The starting design is an antibody Fv directed at the metal binding domain of Ada from Fulvimarina.

Target sequence: MPLQNRVTPEGDFVAHPSRSGLFMGNRGILHDETKQLGSARWRHKHWIICRLVFAGRQREMMSKGAYTELFFLDEAVALAAGHRPCAECRREAFKAFQAAFAGPGKEPMSAKAMDDALHRMRIDKRTKAPSRAGLAAETLPDGAFIRMENESWLILGKNRLRYRPSGYDKTEPRPSGLVPVLTPLPSLAALRNGYRPVLHESATRLSG

Starting design: VH: EVQLQQSGAELVKAGASVKLSCPASGLTSLALQAHWVKQRPEQGLEWIGRIIIGSGDTKFDPKFQGKATITADTSSNTAYLQLSSLTSEDTAVYYCARRSPFTGDYWGQGTTLTVSS VL: DIQMTQSSSSFSVSLGDRVTITCKATEDLDEVLAWYQQKPGSAPRLLISGADDLETGVPSRFSGSGSGKDYTLSITSLQTEDVATYYCQQHLDGYSTFGGGTKLEIK

Computed backbone of the complex, before any changes:
């Protein structure tokens, strides 16, 4: 049975057998001794995007006392879920994101300051649910995720690509008008300022 | 529960080599960074290097390049530290540690190495 | 290579004191910094990761702060069990460096 640790662009944790994801992260210890998730969806504010660090062999996950492993299809999904590049294992990506996050001519923010800013925008404090902004789809940078037709879609050039845990499986024209945007506003700004997230290969196939 | 059971104390002649082991049990699949740390008597901690178990990628402090070799056996979840051309300066306690952004930090009990003339 | 400097090798302290231990790096660490406690005869114990994240089971009298190149470990209301040596450690890009350590001694 697959564990409930695949993260969607909406920030939902789903059980799915796919091993197509390129990245992993954590939000603290969210599981019990039976590997069941409780109601919490984070225990700390340092939501990172790390390289896959296991050899792809069968190994115990969600071990007692260990951080709950979270898996993302690609970096655009992880950004939409409110994560940012890990300063430890992905230093080059972290520095690029940090510079884009601050914007042209501005001093870079510390990792803690960025995480605080992201947290204010990625979670609605009243409901504890992921926050979603409504923005004109025409203005969105490549790498942004939107919600449409009860699906999550990656904005890429003149297209939107439908997310599945196993990869992108459908191309449609980029929409116009206001859409719910899944990607937190500070990360959207980083995308606008030139941060280029690593995308799953299915995005390249569909857009070519 | 996670345990790092380091190999026992070693007494080795100067000029020889030694290979210390650090098998891990109860460890999650994601504690794949195995680190080695040296501590001479009444001195501070010195990072030697680390290996990513699985990929075999290593990094070392420049002081230990050419002195230390770090290897791993993925099937037994064991990390190894080999020290060559031993001198009295190598007399120390050697700790192994496992690190991951997902599992925190686990330390072995240390292995005492004594280099005799 | 990133070097880590702890400004004092030892402090004489009294129970109940507020103790502050500093750590300076030669480069920005982006808060990829840990604090360890070590008692004689034991392996180091992780207290704080990410500069300010207190590890599970560590008393709330411990706290970490700092950014860039300058970091601080604070102990409020020092207890007997807090007498130990404290190390900062950076762990960027797969490398690691420890500070020289700061030993707390009861006067």
């Amino acid at each position: 049975m697959p564990l409930q640790n695949r993260v969607t662009p909406e920030g939902d944790f789903v059980a799915h057998p796919s091993r197509s994801g390129l990245f992993m992260g954590n939000r603290g210890i969210l599981h019990d001794e039976t590997k069941q998730l409780g109601s919490a969806r984070w225990r700390h504010k340092h939501w990172i995007i790390c390289r896959l660090v296991f050899a792809g062999r069968q190994r115990e996950m969600m071990s007692k006392g260990a951080y709950t492993e979270l898996f993302f299809l690609d970096e655009a999904v992880a950004l939409a879920a409110g994560h940012r590049p890990c300063a430890e294992c992905r230093r080059e990506a972290f520095k690029a994101f940090q510079a884009a996050f601050a914007g042209p001519g501005k001093e870079p923010m510390s990792a803690k300051a960025m995480d605080d800013a992201l947290h204010r925008m990625r979670i609605d404090k009243r409901t504890k649910a992921p926050s979603r902004a409504g923005l004109a789809a025409e203005t969105l940078p490549d790498g942004a995720f939107i919600r449409m037709e009860n699906e999550s879609w990656l904005i890429l050039g003149k297209n939107r690509l439908r997310y599945r845990p196993s990869g992108y499986d459908k191309t449609e024209p980029r929409p116009s008008g206001l859409v719910p945007v899944l990607t937190p506003l500070p990360s959207l700004a980083a995308l606008r300022n030139g941060y280029r997230p690593v995308l799953h290969e299915s995005a390249t196939r569909l857009s070519g | 529960e996670v345990q790092l059971q380091q190999s026992g104390a070693e007494l080795v002649k100067a000029g020889a080599s030694v290979k210390l082991s650090c098998p891990a049990s109860g460890l999650t699949s994601l504690a794949l960074q195995a680190h080695w740390v040296k501590q001479r008597p009444e001195q501070g901690l010195e990072w030697i290097g680390r290996i990513i178990i699985g990929s075999g990628d290593t990094k070392f402090d420049p002081k230990f390049q050419g002195k230390a070799t770090i290897t791993a056996d993925t099937s037994s979840n064991t990390a190894y530290l080999q020290l060559s051309s031993l001198t009295s300066e190598d007399t120390a306690v050697y700790y192994c540690a496992r690190r991951s952004p997902f599992t925190g930090d686990y330390w072995g009990q240390g292995t005492t190495l004594t280099v005799s003339s | 290579d990133i070097q880590m400097t702890q400004s004092s090798s030892s402090f004489s302290v009294s129970l109940g004191d507020r103790v502050t231990i500093t750590c300076k790096a030669t480069e920005d660490l982006d808060e990829v910094l840990a604090w360890y406690q070590q008692k004689p005869g034991s392996a180091p114990r992780l207290l704080i990761s990410g500069a300010d994240d207190l590890e599970t089971g560590v008393p709330s009298r411990f706290s970490g702060s700092g950014s860039g190149k300058d970091y601080t470990l604070s102990i409020t209301s020092l207890q007997t069990e807090d007498v130990a040596t404290y190390y900062c450690q950076q762990h960027l890009d797969g490398y690691s460096t420890f500070g020289g350590g700061t030993k707390l001694e009861i006067k």

Residues are numbered sequentially along each chain. The structures and binding outcomes described here all come from computation, not measurement.

Heavy-chain CDR-H1 lies across target M24, V53, F54, S63 and E69, while CDR-H3 sets F102 against target M24, G25, N26, C50 and E69. Light-chain CDR-L1 and CDR-L3 gather around target E88 and R91, with light-chain D30 forming salt bridges to target R91 and K95. Each variant is built on and compared with the baseline, the best design so far.

What does heavy-chain S100D do in CDR-H3? Predicted binding is improved. The serine has no steady target contact, whereas the aspartate forms a salt bridge with target R59, a likely source of the gain. Nearby, heavy-chain F102 leaves target C50 and adds contact with Y67 and T68. The edit enters the baseline.

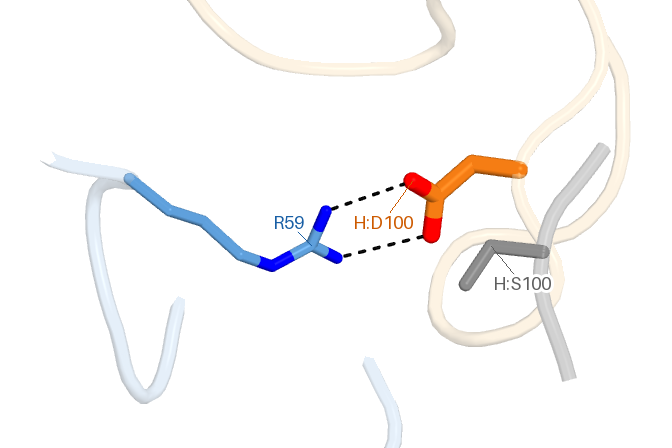
Heavy-chain S100D near target R59, with the old side chain gray, the new one orange and target residues blue. Dashes in these pictures mark polar contacts in a single prediction; some don't hold up in repeat predictions, and the text doesn't count them.

How does heavy-chain F102Y + G104P fare together with light-chain E27D? The variant is predicted to bind better. The pose shifts, and the ring at heavy-chain 102 moves from the target surface around M24 and Y67 to H46, I48 and C86. The other edited positions make no steady contact before or after, and the heavy-chain D100 salt bridge is lost. The relocated ring may help, but its share cannot be separated. All three edits are carried forward.

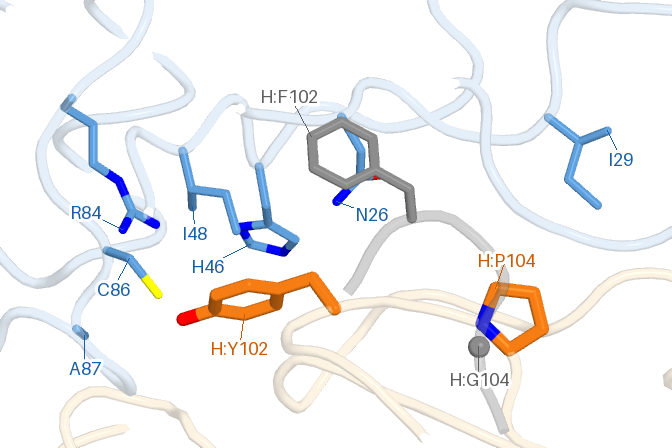
Heavy-chain F102Y + G104P near target H46, I48 and C86, with the old binder laid onto the new pose.

What follows from heavy-chain L30Q with light-chain D27N + E31S, all in CDR1 loops? Predicted binding is essentially unchanged. Heavy-chain 30 loses contact with target Y67 and E69, light-chain 31 gives up its hydrogen bonds to the backbone of target A111 and K112, and light-chain 27 stays unengaged. A new salt bridge from heavy-chain E1 to target K64 may compensate, or the lost contacts may be dispensable. The baseline stays.

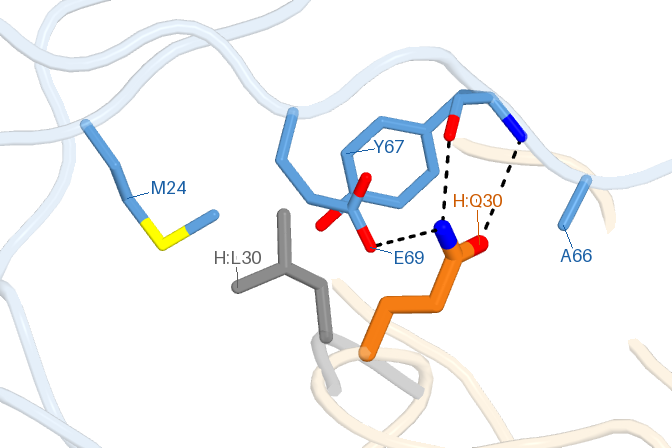
Heavy-chain L30Q beside target M24, A66, Y67 and E69.

How does heavy-chain L27D + S29R rank when combined with light-chain E31W? It ranks far lower, and the edits are dropped. In the baseline, heavy-chain L27 has no steady contact, heavy-chain S29 hydrogen-bonds to target E69, and light-chain E31 holds the backbone of target A111 and K112. The variant cannot be placed reliably on the target, so its contacts are unknown and no single edit can be blamed.

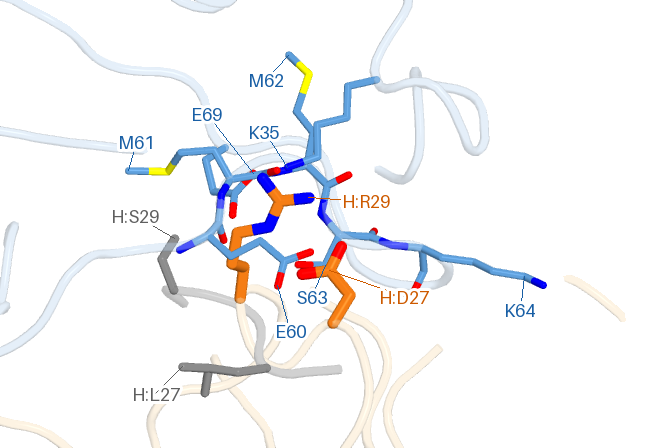
Heavy-chain L27D + S29R near target E60, S63, K64 and E69, with the variant laid onto the earlier design's pose.

What is the effect of heavy-chain A31T in CDR-H1? It is predicted to strengthen binding. The alanine has no steady contact, but threonine rests against target V53, F54 and E69 and hydrogen-bonds to E69. Its methyl and hydroxyl groups plausibly suit this partly hydrophobic, partly charged patch. The neighbouring backbone also gains hydrogen bonds to target S63. The edit joins the baseline.

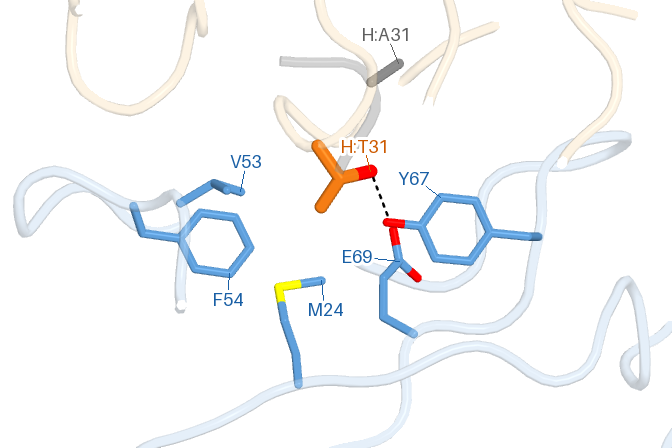
Heavy-chain A31T among target M24, V53, F54, Y67 and E69.

Where does heavy-chain G26P + S55E leave the design? Predicted binding is reduced. In CDR-H2, position 55 trades a backbone hydrogen bond with target V53 for contact with V53 and a salt bridge to R51. Position 26 loses its faint touch on target S63 and K64, and CDR-H1 loses hydrogen bonds to S63. Proline may distort that loop, though either edit could be responsible. Neither is kept.

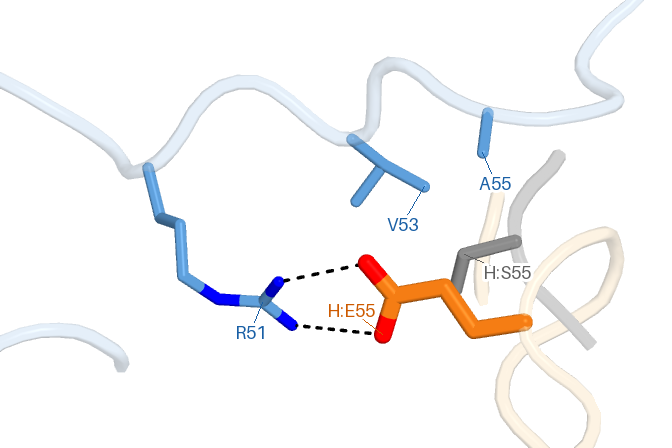
Heavy-chain S55E beside target R51, V53 and A55.

What happens with heavy-chain T103S and light-chain D52H? The variant ranks higher. In CDR-H3, the threonine leans on target Y67, while the smaller serine hydrogen-bonds to target N26, as the backbone of heavy-chain Y102 now does too. In CDR-L2, histidine keeps contact with target K112 but loses the aspartate's salt bridge. Better bonding to N26 is a plausible explanation, although neither edit is tested alone. Both are carried forward.

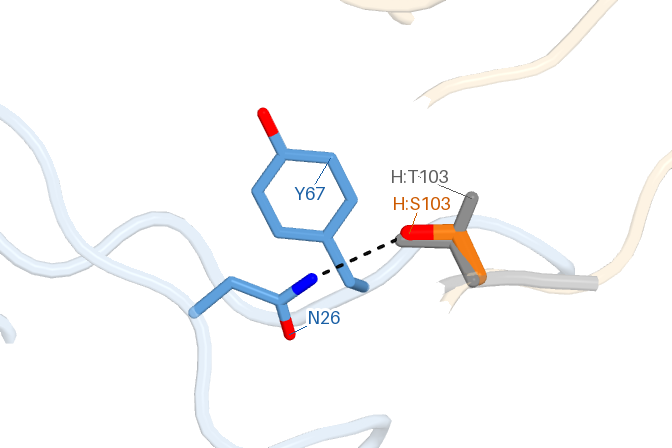
Heavy-chain T103S near target N26 and Y67.

How does CDR-H3 respond to heavy-chain P101F + Y102P + S103K? The variant is predicted to bind far worse. F101 keeps the backbone hydrogen bond to target N26 and reaches C50 and C89, but P102 only grazes N26 and lacks the tyrosine's contacts with target H44, H46 and I48. K103 lies against target Y67 instead of bonding to N26. Together the edits seem to dismantle the loop's fit, and the baseline stands.

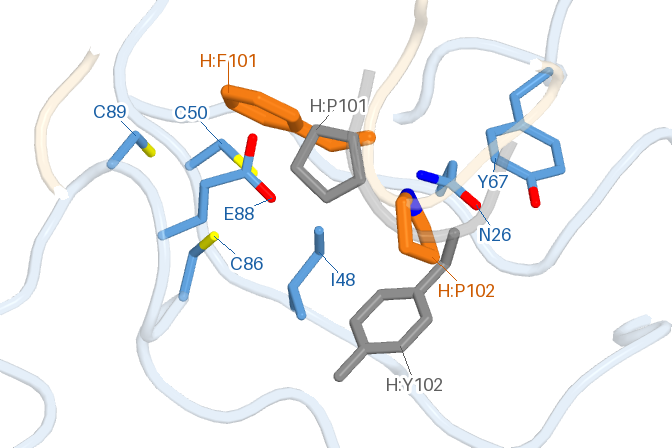
Heavy-chain P101F + Y102P among target N26, I48, C50, E88 and C89.

What comes of heavy-chain T31M + S103F with light-chain D27E? They are predicted to weaken binding. Heavy-chain 31 moves from target E69 to M24, and heavy-chain F103 settles against target A66 and Y67. Neither heavy-chain 102 nor 103 now hydrogen-bonds to target N26. Light-chain 27 forms a salt bridge with target R91 as either acid, so suspicion falls on the larger, nonpolar heavy-chain side chains. The variant is set aside.

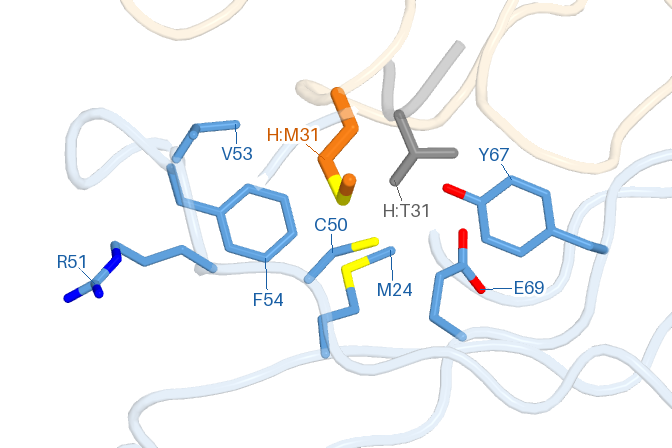
Heavy-chain T31M near target M24, V53, F54 and E69.

What does light-chain E31Y do on its own in CDR-L1? Predicted binding is greatly reduced. Glutamate touches target S110 and A111 and accepts hydrogen bonds from the backbone of A111 and K112, whereas tyrosine retains only the S110 contact. The salt bridge from light-chain D27 to target R91 also goes. Because the earlier serine variant lost the same hydrogen bonds and held its rank, bulk is probably part of the problem, which also fits the tryptophan variant. Glutamate stays.

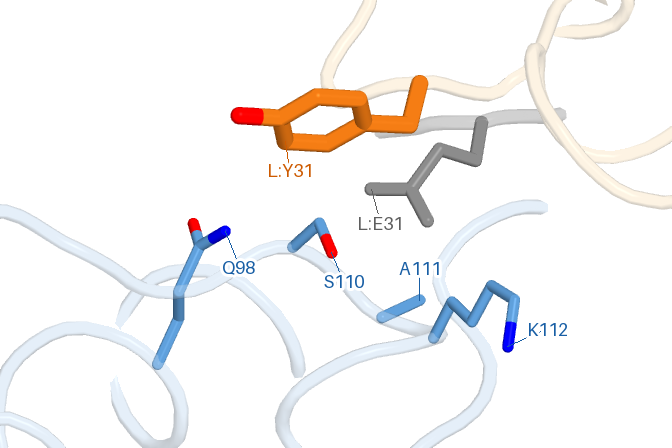
Light-chain E31Y beside target Q98, S110, A111 and K112.

How does heavy-chain S29K in CDR-H1 compare with the baseline? It is predicted to bind worse and is not kept. Lysine preserves the backbone hydrogen bond to target S63, touches E60 and turns the serine's hydrogen bond with E69 into a salt bridge. These contacts do not explain the decline, though immobilizing and desolvating a long charged side chain can cost more than a salt bridge returns.

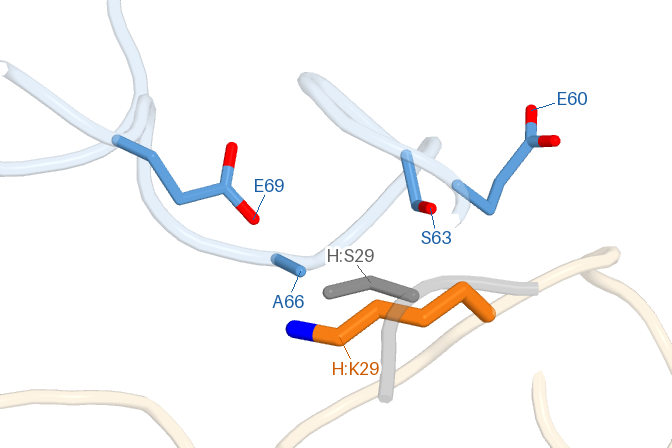
Heavy-chain S29K among target E60, S63, A66 and E69.

What is the result of heavy-chain Y102T in CDR-H3? The variant ranks far lower. Tyrosine lies against target H44, H46 and I48, with its backbone bonded to N26. Threonine touches target M24 and C50 instead, and the whole pose shifts. This suggests that a large ring here anchors the loop, consistent with the proline variant as well. Tyrosine remains.

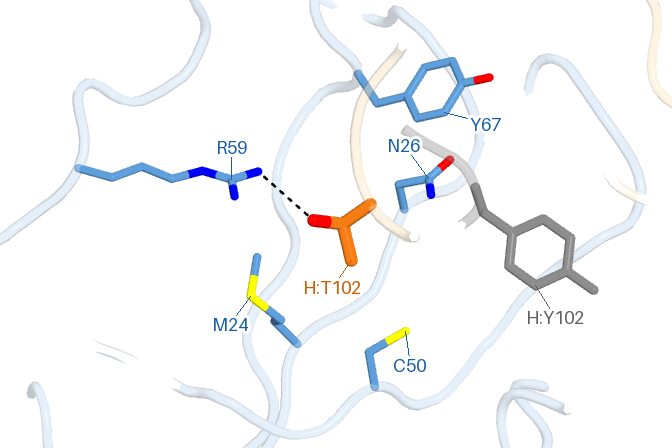
Heavy-chain Y102T near target M24, N26, C50 and Y67, with the old binder laid onto the new pose.

What does heavy-chain R99H, at the start of CDR-H3, bring? It is predicted to weaken binding. Arginine forms a salt bridge with target E88, while the shorter, mostly neutral histidine touches and hydrogen-bonds to it. Heavy-chain P101 and Y102 also lose contact with target I48 and H44, respectively. The charge pair probably helps seat the loop, and arginine is retained.

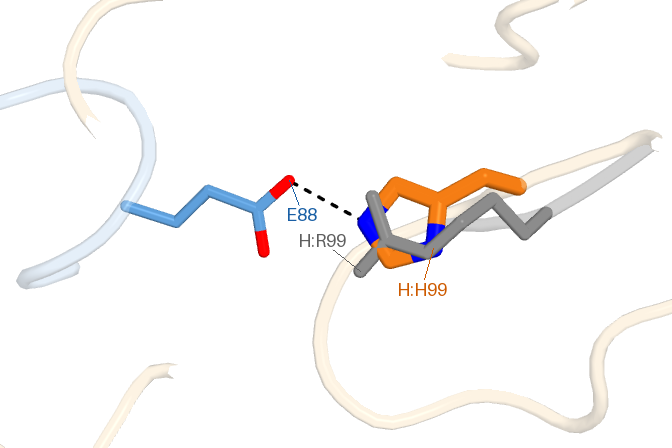
Heavy-chain R99H beside target E88.

How does heavy-chain L27F fare in CDR-H1? Predicted binding is about the same. Leucine only brushes target S63, K64 and A66, and phenylalanine only brushes S63. Swapping hydrophobic side chains at this edge of the interface appears to matter little, so the baseline keeps leucine.

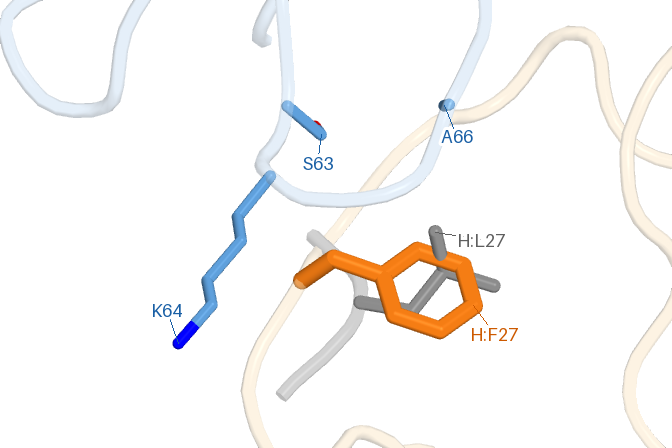
Heavy-chain L27F near target S63, K64 and A66.

And heavy-chain L27H at the same position? This variant ranks lower. Histidine makes firmer contact than leucine, against target K64 and G65, but backbone hydrogen bonds from heavy-chain S29 to target S63 and heavy-chain Y102 to target N26 disappear. Since phenylalanine is tolerated, polarity is a likelier cause than size. The edit is dropped.

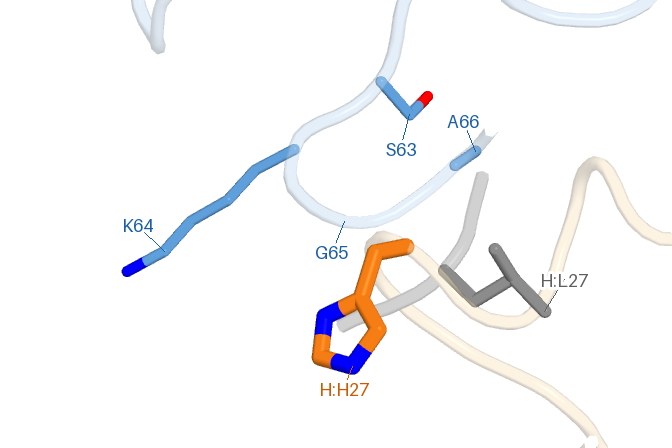
Heavy-chain L27H near target S63, K64, G65 and A66.

What does heavy-chain Q33S do in CDR-H1? It leaves predicted binding essentially unchanged. Glutamine hydrogen-bonds to target E88, and the shorter serine has no steady contact. The bond seems dispensable, perhaps because heavy-chain R99 already pairs with E88. The baseline is unaltered.

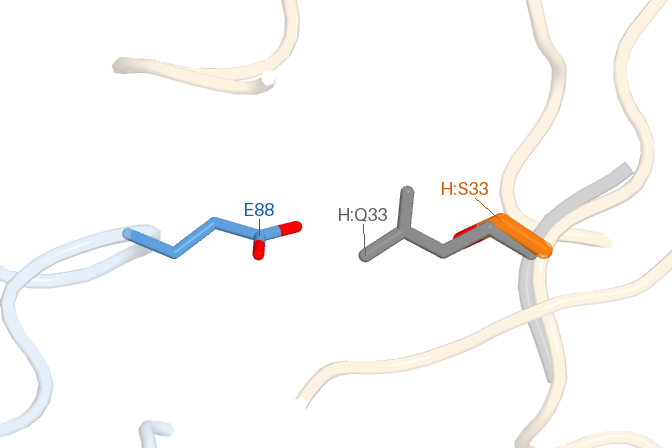
Heavy-chain Q33S near target E88.

The best design overall carries heavy-chain A31T + S100D + F102Y + T103S + G104P and light-chain E27D + D52H. It is predicted to bind far better than the start, with a confidently modelled interface.

Final design: VH: EVQLQQSGAELVKAGASVKLSCPASGLTSLTLQAHWVKQRPEQGLEWIGRIIIGSGDTKFDPKFQGKATITADTSSNTAYLQLSSLTSEDTAVYYCARRDPYSPDYWGQGTTLTVSS VL: DIQMTQSSSSFSVSLGDRVTITCKATDDLDEVLAWYQQKPGSAPRLLISGAHDLETGVPSRFSGSGSGKDYTLSITSLQTEDVATYYCQQHLDGYSTFGGGTKLEIK

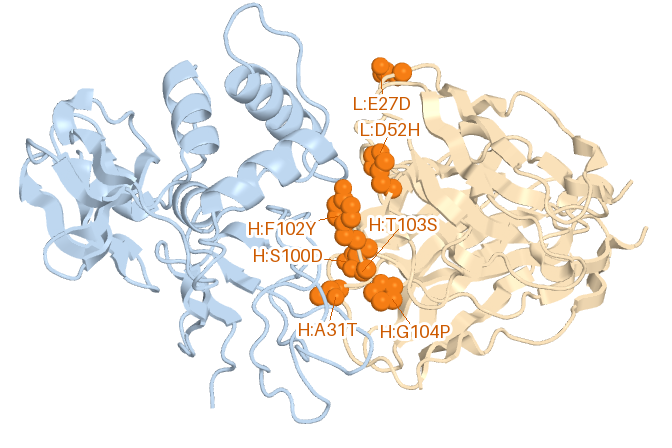
The whole final complex, with the target pale blue, the binder pale orange and side chains that differ from the start as orange spheres.

The predictions favor an interface centered on heavy-chain CDR-H3: arginine at 99 against target E88, an aromatic ring at 102 against target H44, H46 and I48, and hydrogen bonds to target N26 from the backbone of 101 and 102 and a small serine at 103. Aspartate is favored over serine at 100, although its target partner changes from R59 to Y67 along the way. In CDR-H1, they favor compact hydroxyl side chains at heavy-chain 29 and 31, near target E69, and a hydrophobic residue at 27. On the light chain, acidic residues at 27, 28 and 30 complement target R91 and K95, though their individual worth is not isolated, and glutamate at 31 fits the backbone of target A111 and K112.

The predictions most strongly disfavor removing the ring at heavy-chain 102 or placing one at light-chain 31. They also weigh against long basic side chains at heavy-chain 29 and histidine at heavy-chain 27 or 99. An added salt bridge is not by itself a sign of better predicted binding, and the bonds that seat the loops deserve at least as much attention.